Design review: an antibody Fv against a HEPN domain-containing protein

The target is the HEPN domain-containing protein from Lactococcus garvieae, possibly one domain of a longer chain.

Target sequence: LNIEYSNVEKEFNDILYKYFESQKLQDLIERYLTVGQNQMRVSTALLVLTSAIESYIRYGNGKNPNLQKKLNLIICGAYNKENNVSKIIKDNRDWYIHAEESKERKKLSETDLLPYVIDLQNYLREYILKELGVKDIPEVNKLVRLL

Starting antibody, heavy chain then light chain, each numbered in sequence from its own first residue: VH: EVQLQQSGPELVQPGASVKISCKTSGYIPLVSIFHWVKQSHGKSLEWIGGILLYNDYTSYKQSFKDKATLTVDKSSSTAYMELNSLTSEDSAVYYCATNDLAYWGQGTLVTVSA VL: DILLTQSPAILSVSPGERVSFSCRASQSVGNDLHWFQQRINGSPRLLIEYASKLESGIPSRFSGSGSGTDFTLTINSVESEDIADYYCQQDNSYPTTFGSGTKLEIK

Predicted structure:
């Protein structure tokens, strides 16, 4: 498992300062690492990741965008109407948390959900590294775009 | 408290370009999106596009893709919009806004003279 | 692109009257419908987000209702400072779009 901490060693003092300065960032990182360090169902990983994003991402001055907007910010899909990824993630999160049968879209199987969860992990990793001030973040392949 | 200060009015010739700045004061988180909105005289508001501060991801309304270019300078927390190949139809007030349009700049009047 | 149709174009009322502004979307936007006020020579000001949530600092005489395709902004008792243009805006789908506006006048 490639842990993001190996990428943060380059500017160590500044990165550690940012980490310890924010309890919210520490909590986000912990939840991200929990998914990477433990075997769990894909649906459980989805719930952990979306919960972490939902609790961390806020605008200043107390403004709190809805989960769809937060996902769009993380996956870089905001303003692109052809990007269904954040909506699929949100709809499936809603299915697994609330058991809502009223949604127009079908719940994805664990197998079909997996590439979305992997992409979300990679996007969240990239975001965390930027919050820590890491400058040379490698681009990652996006599995859903290839499907 | 977030405040957005835009650059001043522009009087330009047809075919020219103009670059409008939008400087923020106060704390701006990395998840900020800087939106740009056009308002022609006596008309409604029209979204041009937006740029995400954290990774420079941009999106444009289709009609503005060849007209506007959005950039951001993270060190100064300043967003920019460049409008090219100006015509009289580009004469308008241009606004920047952030936090899902909760905070707006004062607007920049662009006048394209014949 | 989602078209937002506002009606009427102009509302003329006396101070103290109740007024309602209509906004209709060409397809469902859920509750991702927001209302703005713009006074003459001013920037737009967010009044209501998510159809019904009143923005901090906005007087309680303003309220919003609706979901899906039909939305209403209401001022229970109009005051002279409410003279402005009012716009609805949706961000359920991008590009985000605004309605054509309703001008509020005092008789």
């Amino acid at each position: 498992l490639n842990i993001e901490y190996s990428n943060v060693e380059k500017e160590f003092n500044d990165i550690l300062y940012k980490y310890f300065e924010s309890q919210k960032l520490q909590d986000l990182i912990e939840r991200y690492l929990t998914v990477g360090q433990n075997q769990m169902r894909v649906s459980t990983a989805l719930l952990v990741l979306t919960s972490a994003i939902e609790s961390y991402i806020r605008y200043g001055n107390g403004k709190n965008p809805n989960l769809q907007k937060k996902l769009n910010l993380i996956i870089c899909g905001a303003y692109n109407k052809e990007n269904n990824v954040s909506k699929i993630i949100k709809d499936n999160r809603d299915w697994y948390i609330h058991a809502e049968e009223s949604k127009e879209r079908k719940k994805l199987s664990e197998t079909d959900l997996l590439p979305y969860v992997i992409d979300l992990q990679n996007y969240l990793r990239e975001y965390i590294l930027k919050e820590l001030g890491v400058k040379d973040i490698p681009e990652v392949n996006k599995l859903v775009r290839l499907l | 408290e977030v405040q957005l200060q835009q650059s001043g009015p522009e009087l330009v010739q047809p075919g020219a370009s103009v670059k409008i700045s939008c400087k923020t004061s106060g704390y701006i988180p990395l998840v900020s999106i800087f939106h740009w909105v056009k308002q022609s005289h006596g008309k409604s508001l029209e979204w041009i596009g937006g740029i995400l501060l954290y990774n420079d991801y941009t999106s444009y309304k289709q009609s503005f893709k060849d007209k506007a270019t959005l950039t951001v300078d993270k060190s100064s927390s300043t967003a920019y919009m460049e409008l090219n190949s100006l015509t009289s139809e580009d004469s308008a007030v241009y606004y920047c806004a952030t936090n899902d349009l909760a905070y707006w700049g004062q607007g920049t009047l662009v006048t394209v003279s014949a | 692109d989602i078209l937002l149709t506002q009606s009427p174009a102009i509302l003329s009322v006396s101070p103290g009257e109740r007024v309602s502004f209509s906004c209709r979307a060409s397809q469902s936007v859920g509750n991702d419908l927001h209302w703005f006020q713009q006074r003459i020579n001013g920037s737009p000001r967010l009044l209501i987000e998510y159809a019904s949530k009143l923005e901090s600092g906005i007087p309680s005489r303003f309220s919003g209702s609706g979901s899906g395709t039909d939305f209403t902004l209401t001022i229970n008792s109009v005051e002279s400072e409410d003279i402005a243009d009012y716009y609805c805006q949706q961000d359920n789908s991008y590009p985000t779009t605004f309605g054509s506006g309703t001008k509020l006048e005092i008789k």

Every structure and outcome below was computed rather than measured, so experiments could give a different picture of binding.

The first round paired heavy-chain Tyr103Leu with light-chain Glu55Trp. Tyr103, in CDR-H3, hydrogen-bonded to the target's Asn61, and Glu55, in CDR-L2, formed a salt bridge with the target's Lys63. If the pair is tested, it should come out behind the working design, which was therefore kept. Neither new side chain was placed reliably by the model, so its contacts are unknown. A likely reason is that two polar partnerships were given up for hydrophobic side chains that could replace neither.

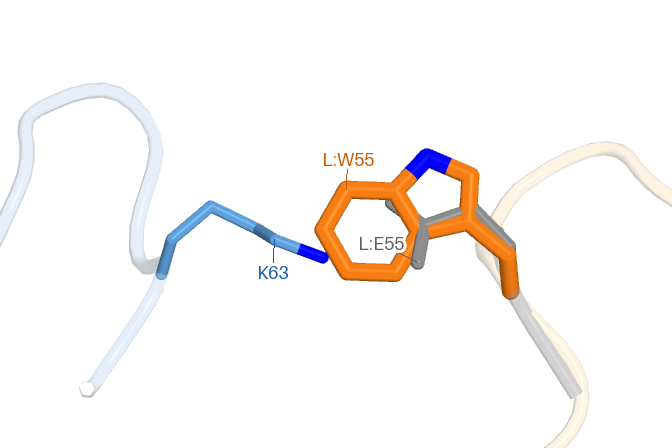
Light-chain Glu55Trp beside the target's Lys63, with the old side chain in gray, the new one in orange and the target in blue, the variant laid onto the earlier pose. Throughout, dashed lines are the polar contacts of just the one model drawn; only those that persist from model to model count as bonds in the text.

The second round combined heavy-chain Tyr57Arg with light-chain Asp91Gly. Tyr57, in CDR-H2, only grazed the target's Cys76, Gly77, Ala78 and Asn80, while Asp91, in CDR-L3, made a salt bridge with the target's Lys69. Scoring the two together suggested poorer binding to the target, and neither was carried forward. The model gave no trustworthy placement for the new residues. Glycine has no charge to offer Lys69, which may account for part of the loss, though the pair cannot be separated.

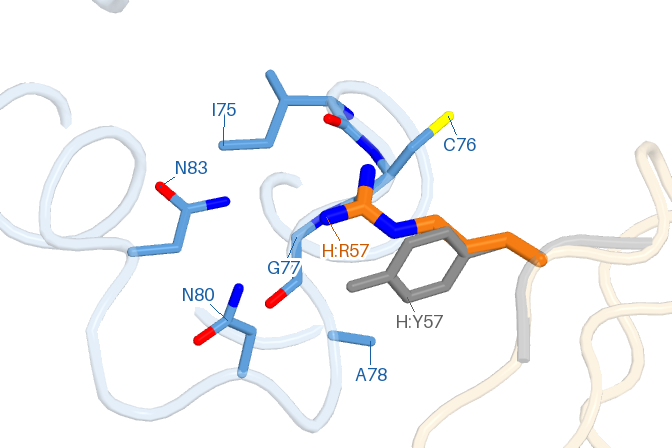
Heavy-chain Tyr57Arg near the target's Cys76, Gly77, Ala78 and Asn80, with the variant laid onto the earlier pose.

Next came heavy-chain Tyr57Gly with light-chain Tyr94Asn. Tyr57 still had only its light touch on the stretch from Cys76 to Asn80, and Tyr94, in CDR-L3, packed on the target's Tyr79. Together the changes seemed to diminish the predicted affinity, and the working design stayed in place. Where the new residues would sit was left uncertain. Both changes removed an aromatic ring from the same side of the interface, so lost packing surface is a reasonable inference.

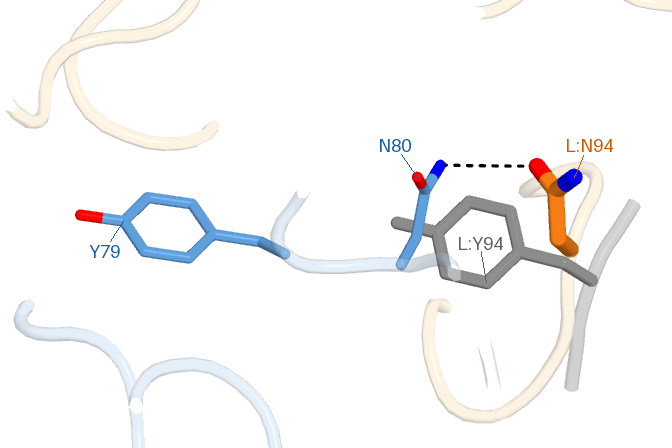
Light-chain Tyr94Asn near the target's Tyr79 and Asn80.

The fourth round joined heavy-chain Asp100Leu to light-chain Tyr50Trp. Asp100, in CDR-H3, was busy: it hydrogen-bonded to the target's Tyr59, packed on Tyr59 and Lys69, and formed a salt bridge with Lys69. Tyr50, in CDR-L2, hydrogen-bonded to the same lysine. Provided both changes are present, the binder's hold on the target is expected to loosen, so both were dropped. No dependable contacts could be read for either newcomer. Leucine cannot pair with a lysine's charge, which may have mattered here, but the tryptophan was never tried apart from it.

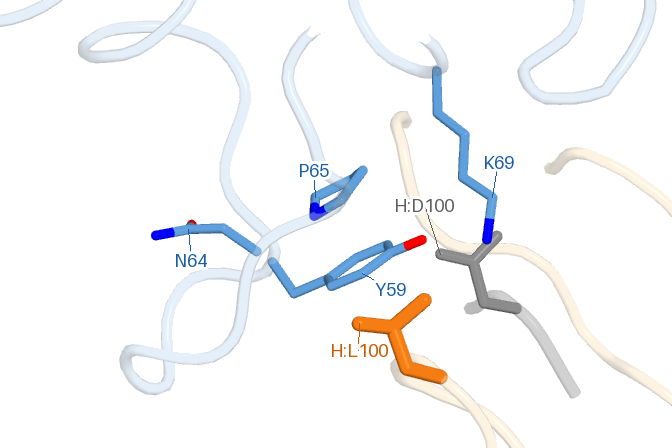
Heavy-chain Asp100Leu near the target's Tyr59, Asn64, Pro65 and Lys69.

In the fifth round, heavy-chain Val31Ala was made with heavy-chain Asp100Glu. Val31, in CDR-H1, packed on the target's Ile57, Tyr59, Leu73 and Tyr127; Asp100 had the contacts just described. If this pair is tested, it should come out far ahead of the previous working design, and both changes were carried forward. Ala31 still packed on Ile57, Leu73 and Tyr127, and its backbone hydrogen-bonded to Tyr59. Glu100 kept the salt bridge with Lys69 and packed on Tyr59, Lys63 and Pro65. Light-chain Leu46, Glu49 and Tyr50 now packed on Lys63, although the salt bridges from light-chain Glu49 and Glu55 to that lysine disappeared, as did Tyr103's bond to Asn61. Glutamate's extra length may have helped it span more of the surface, but the two changes were not tested separately.

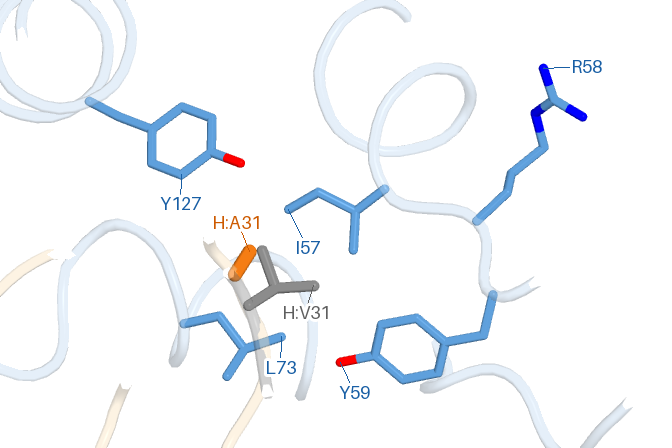
Heavy-chain Val31Ala among the target's Ile57, Tyr59, Leu73 and Tyr127.

Heavy-chain Tyr57Thr and light-chain Tyr94Leu followed. In the new working design, Tyr57 packed on the target's Cys76 and Gly77, and Tyr94 on the target's Lys81. Scoring the pair suggested poorer binding to the target, and the working design was retained. Thr57 made only slight contact with Gly77, while Leu94 packed on Asn80. Heavy-chain Tyr27 picked up hydrogen bonds to the target's Tyr56 and Glu131, and heavy-chain Pro29 packed on Tyr56, yet these gains did not rescue the prediction. The smaller threonine covering less surface is one plausible cause.

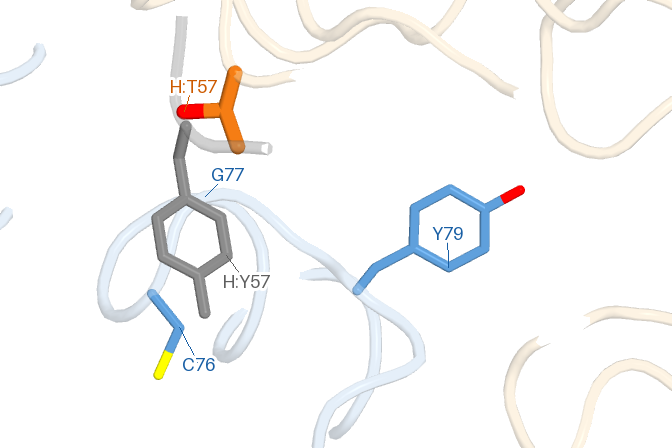
Heavy-chain Tyr57Thr near the target's Cys76, Gly77 and Tyr79.

The seventh round changed two CDR-H3 residues, heavy-chain Glu100Asp and Ala102Pro. Glu100 packed on the target's Tyr59, Lys63 and Pro65 and held its salt bridge with Lys69; Ala102 packed on Gly62 and Lys63. The combination seemed to diminish predicted affinity greatly, and it was set aside. The model was unsure of both new side chains. Proline restricts the backbone, so a disturbed loop is possible, but the shorter acid at 100 could equally have contributed.

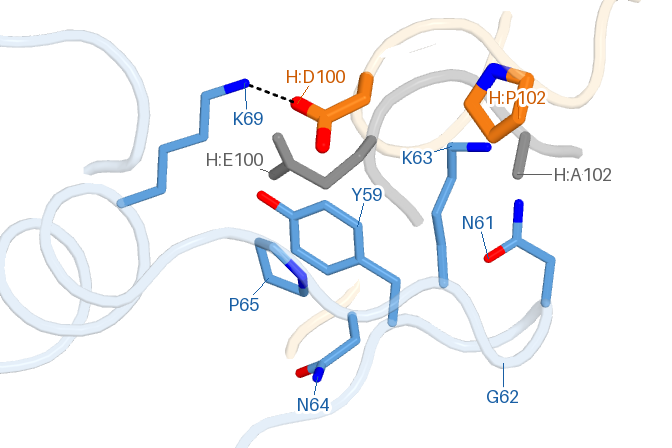
Heavy-chain Glu100Asp and Ala102Pro near the target's Tyr59, Gly62, Lys63, Pro65 and Lys69.

Heavy-chain Leu30Tyr was then tried alone. Leu30, in CDR-H1, packed on the target's Tyr127 and Glu131. Provided Tyr30 is present, the binder's hold on the target is predicted to loosen a great deal, so Leu30 remained. The new residue's position could not be relied on. Tyrosine is bulkier than leucine and carries a polar group, and a poor fit in this spot is the likeliest reading.

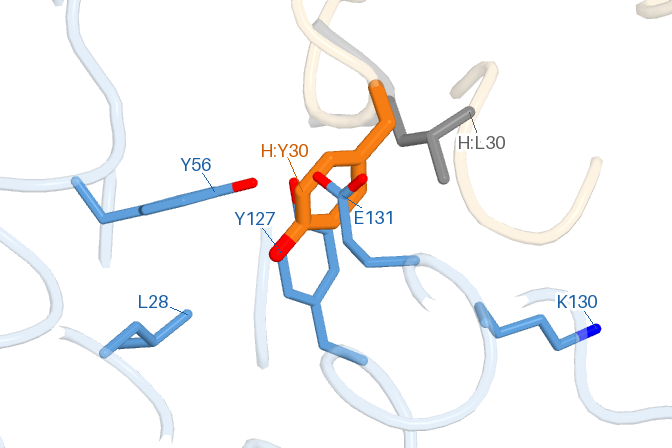
Heavy-chain Leu30Tyr near the target's Tyr56, Tyr127, Lys130 and Glu131, with the variant laid onto the earlier pose.

Light-chain Tyr94Gln was also a single change, at the CDR-L3 residue that packed on the target's Lys81. If it is tested, it should come out about level with the working design, which was not replaced. Gln94 brushed against Asn80 and little else. On the heavy chain, Tyr27 and the backbone of Leu30 gained hydrogen bonds to Glu131, and the backbone of Ala31 gained one to Tyr79. Against that, packing was lost between Ala31 and Tyr127, Ile33 and Leu73, and Tyr57 and Cys76. Those shifts may simply have offset one another.

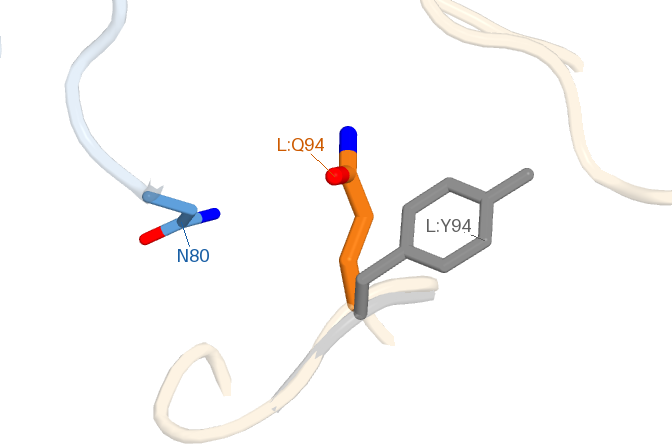
Light-chain Tyr94Gln beside the target's Asn80, with the old binder laid onto the new pose.

The tenth round put positive charge at two heavy-chain positions, Tyr54Lys and Tyr103Arg. Tyr54, in CDR-H2, hydrogen-bonded to the backbone of the target's Leu73 and Ile74 and packed on Tyr127 and Lys130. Tyr103 packed on Asn61 and hydrogen-bonded to its backbone. Scoring the pair suggested far poorer binding to the target, so both tyrosines stayed. Neither replacement settled into a position worth interpreting. At 54, the change gave up an aromatic ring and set a lysine near the target's own Lys130, a probable handicap.

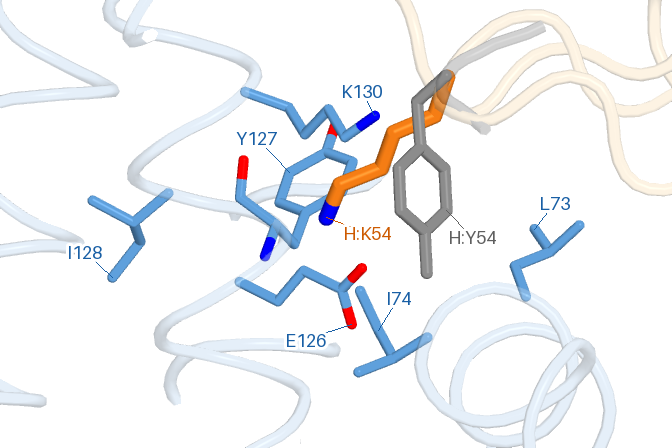
Heavy-chain Tyr54Lys near the target's Leu73, Ile74, Tyr127 and Lys130, with the variant laid onto the earlier pose.

Heavy-chain Tyr54Glu tested the opposite charge at that position, with the same tyrosine contacts at stake and nothing else altered. It seemed to diminish predicted affinity severely, and was not kept. The model could not fix Glu54's contacts with any assurance. An acid might have been expected to suit Lys130, so the result hints that the lost aromatic ring mattered more than the sign of the charge.

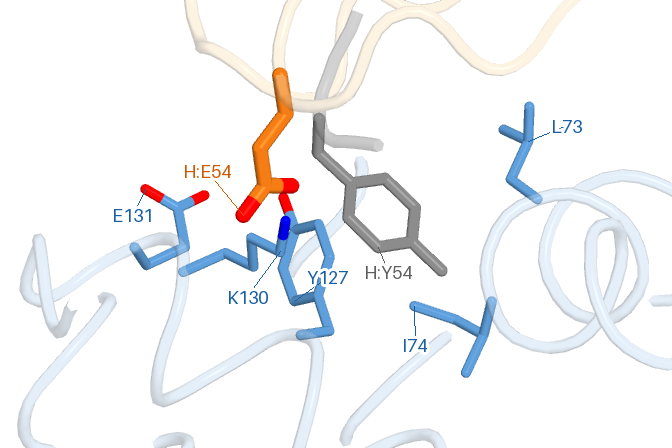
Heavy-chain Tyr54Glu near the target's Leu73, Ile74, Tyr127 and Lys130, with the variant laid onto the earlier pose.

Light-chain Glu55Asp was a small change on its own. By this stage Glu55, in CDR-L2, no longer held its salt bridge and made only marginal contact with the target's Gly62 and Lys63. Provided Asp55 is present, the binder's hold on the target is expected to stay about the same, and Glu55 was retained. Asp55 made a similarly faint contact with Lys63. The two acids carry the same charge, and little contact was at risk.

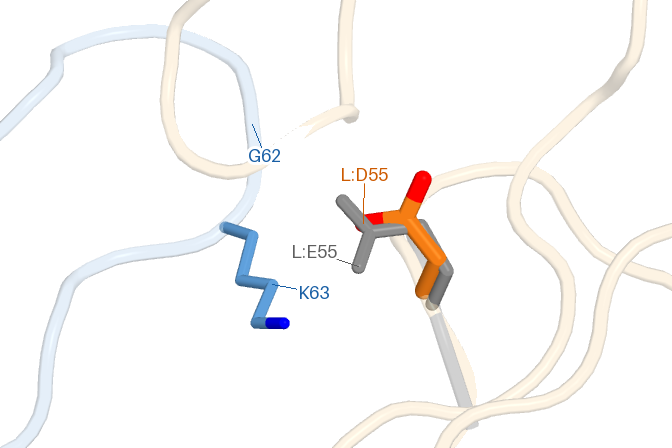
Light-chain Glu55Asp near the target's Gly62 and Lys63.

Heavy-chain Pro29Val was next paired with light-chain Tyr94Asp. Pro29, in CDR-H1, packed on the target's Tyr59, and Tyr94 on Lys81. If the two are tested together, they should come out far behind the working design, which went on unchanged. The new residues' contacts could not be resolved. The earlier contacts do not explain so large a predicted drop, and either change could be responsible.

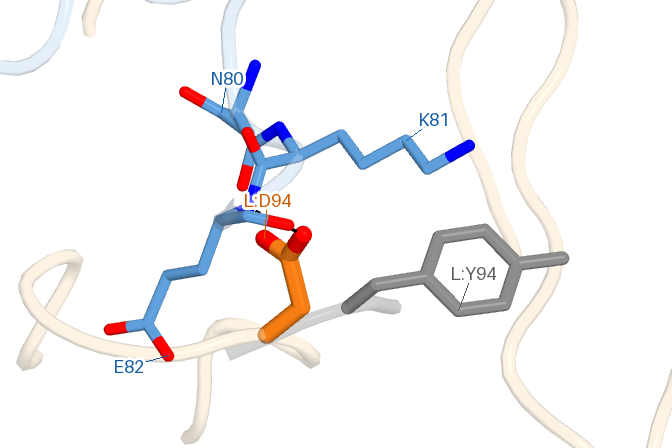
Light-chain Tyr94Asp near the target's Asn80, Lys81 and Glu82.

Two heavy-chain changes followed, Pro29Leu and Tyr54Arg. Pro29 had its packing on Tyr59, and Tyr54 its hydrogen bonds to the backbone of Leu73 and Ile74 and its packing on Tyr127 and Lys130. Scoring them together suggested far poorer binding to the target, and neither was adopted. Both replacements were modelled too uncertainly to describe. Arginine, like the lysine before it, is positively charged and lacks an aromatic ring, which probably counted against it beside Lys130, though Pro29Leu may share the blame.

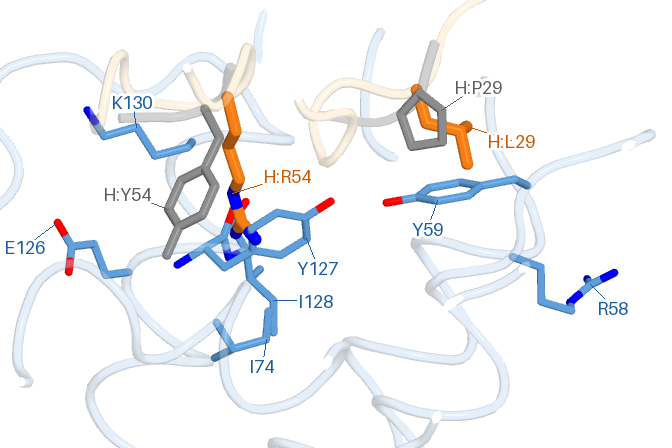
Heavy-chain Pro29Leu and Tyr54Arg near the target's Tyr59, Ile74, Tyr127 and Lys130, with the variant laid onto the earlier pose.

Heavy-chain Tyr54Arg returned in the following round, now with light-chain Asp32Gly. The tyrosine's contacts were as before, and Asp32, in CDR-L1, formed a salt bridge with the target's Lys69. The pair seemed to diminish predicted affinity by a wide margin, leaving the working design untouched. No firm contacts emerged for either new residue. Beyond the problem suspected at 54, glycine could not supply the negative charge facing Lys69.

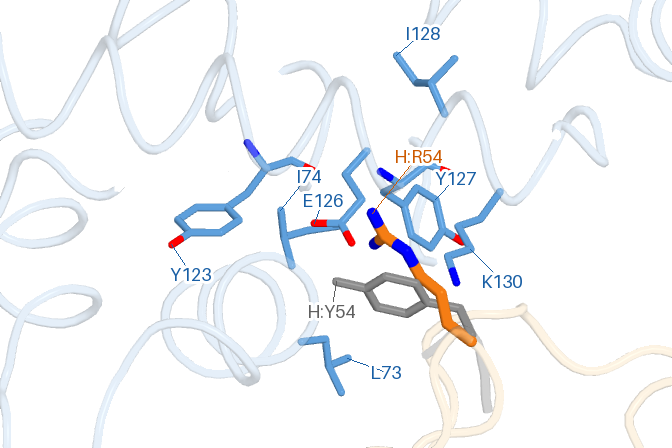
Heavy-chain Tyr54Arg near the target's Leu73, Ile74, Tyr127 and Lys130, with the variant laid onto the earlier pose.

Heavy-chain Ala102Gly was made alone, in CDR-H3, where Ala102 packed on the target's Gly62 and Lys63. Provided Gly102 is present, the binder's hold on the target is predicted to tighten, and the change was carried forward. Gly102 itself touched Asn61 and Gly62 only faintly. Heavy-chain Tyr27 gained hydrogen bonds to Tyr56 and Glu131, and Pro29 moved its packing from Tyr59 to Tyr56. The backbone bond from Ala31 to Tyr59 and the packing of Tyr57 on Cys76 were lost. These mixed contacts do not clearly explain the gain; glycine's added flexibility in the loop is one possibility.

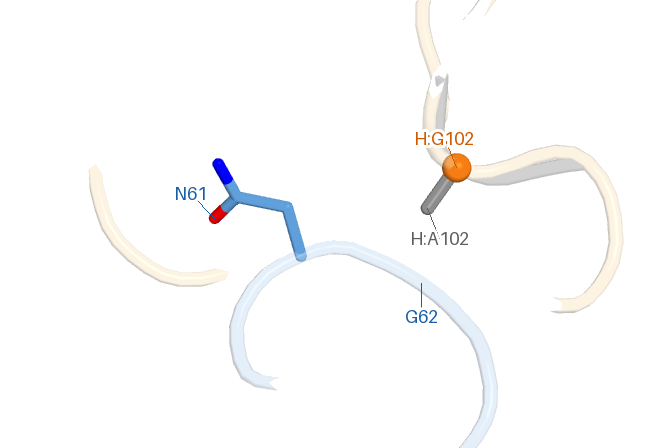
Heavy-chain Ala102Gly near the target's Asn61 and Gly62, with the old binder laid onto the new pose.

The seventeenth round joined heavy-chain Tyr54Trp to heavy-chain Glu100Leu. Tyr54 now packed on the target's Tyr127 and Lys130. Glu100 packed on Tyr59, Lys63 and Pro65, with a backbone hydrogen bond to Lys63, and no longer showed its salt bridge with Lys69. If the pair is tested, it should come out ahead of the previous working design, and both changes were adopted. Trp54 packed on Ile74, Glu126, Tyr127 and Lys130 and hydrogen-bonded to the backbone of Leu73, while Leu100 packed on Tyr59 and Pro65. Pro29 returned to Tyr59, Ala31's backbone bond to Tyr59 and Tyr57's packing on Cys76 came back, and Tyr27 lost its new bonds. Tryptophan's larger aromatic surface fits the wider packing at 54, but the share owed to each change is unknown.

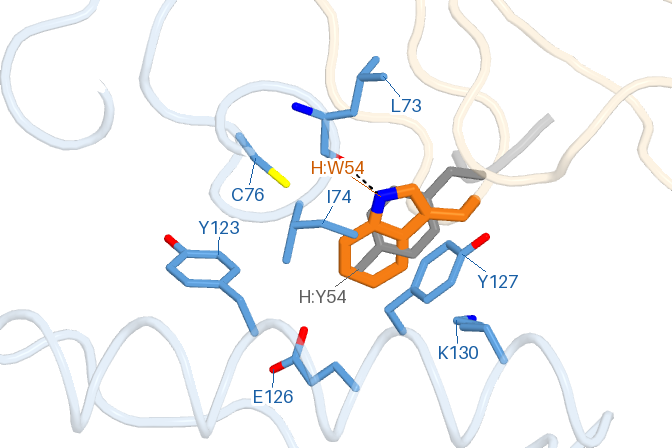
Heavy-chain Tyr54Trp near the target's Leu73, Ile74, Glu126, Tyr127 and Lys130.

That was the last round, and its design was the best overall, predicted to bind far better than the start. It carried four heavy-chain changes: Val31Ala, Tyr54Trp, Asp100Leu (by way of glutamate) and Ala102Gly.

Final antibody, heavy chain then light chain: VH: EVQLQQSGPELVQPGASVKISCKTSGYIPLASIFHWVKQSHGKSLEWIGGILLWNDYTSYKQSFKDKATLTVDKSSSTAYMELNSLTSEDSAVYYCATNLLGYWGQGTLVTVSA VL: DILLTQSPAILSVSPGERVSFSCRASQSVGNDLHWFQQRINGSPRLLIEYASKLESGIPSRFSGSGSGTDFTLTINSVESEDIADYYCQQDNSYPTTFGSGTKLEIK

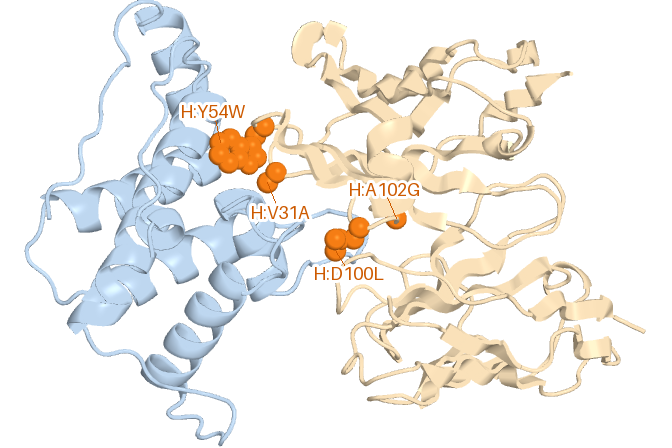
The whole final complex, with the target in pale blue, the binder in pale orange and the side chains that differ from the start as orange spheres.

Taken together, the predictions favor a binder whose heavy chain covers the target's hydrophobic and aromatic patch around Tyr59, Leu73 and Tyr127, while the light chain brings acids to its lysines. Heavy-chain 54 wants a large aromatic side chain: tyrosine served, tryptophan was in the best design, and lysine, arginine and glutamate all fared far worse, glutamate even on its own. Heavy-chain 30 favors leucine over tyrosine. At 31, a small alanine was compatible with close packing, though its benefit was never separated from the change at 100.

Heavy-chain 100 depends on its surroundings. Leucine was in a losing pair early and a winning pair late, and glutamate arrived in a strong pair, so no single rule holds there. At 102, glycine was favored over alanine, while proline is best avoided, with the caution that it was tried only beside another change. Keeping Tyr57, Tyr103 and Pro29 is the safer course, since every pair that replaced one of them was predicted to do worse, but none was tested alone.

On the light chain, Asp32 and Asp91 both formed salt bridges with Lys69 in the final model, and each pair that swapped one for glycine lost ground, so keeping both acids is sensible. Tyr50 also contacted Lys69 and is worth leaving in place, though its only replacement came with another change. Position 55 accepted either acid, and tryptophan there appeared only in a losing pair. Position 94 tolerated glutamine by itself, which makes it a less demanding place to vary.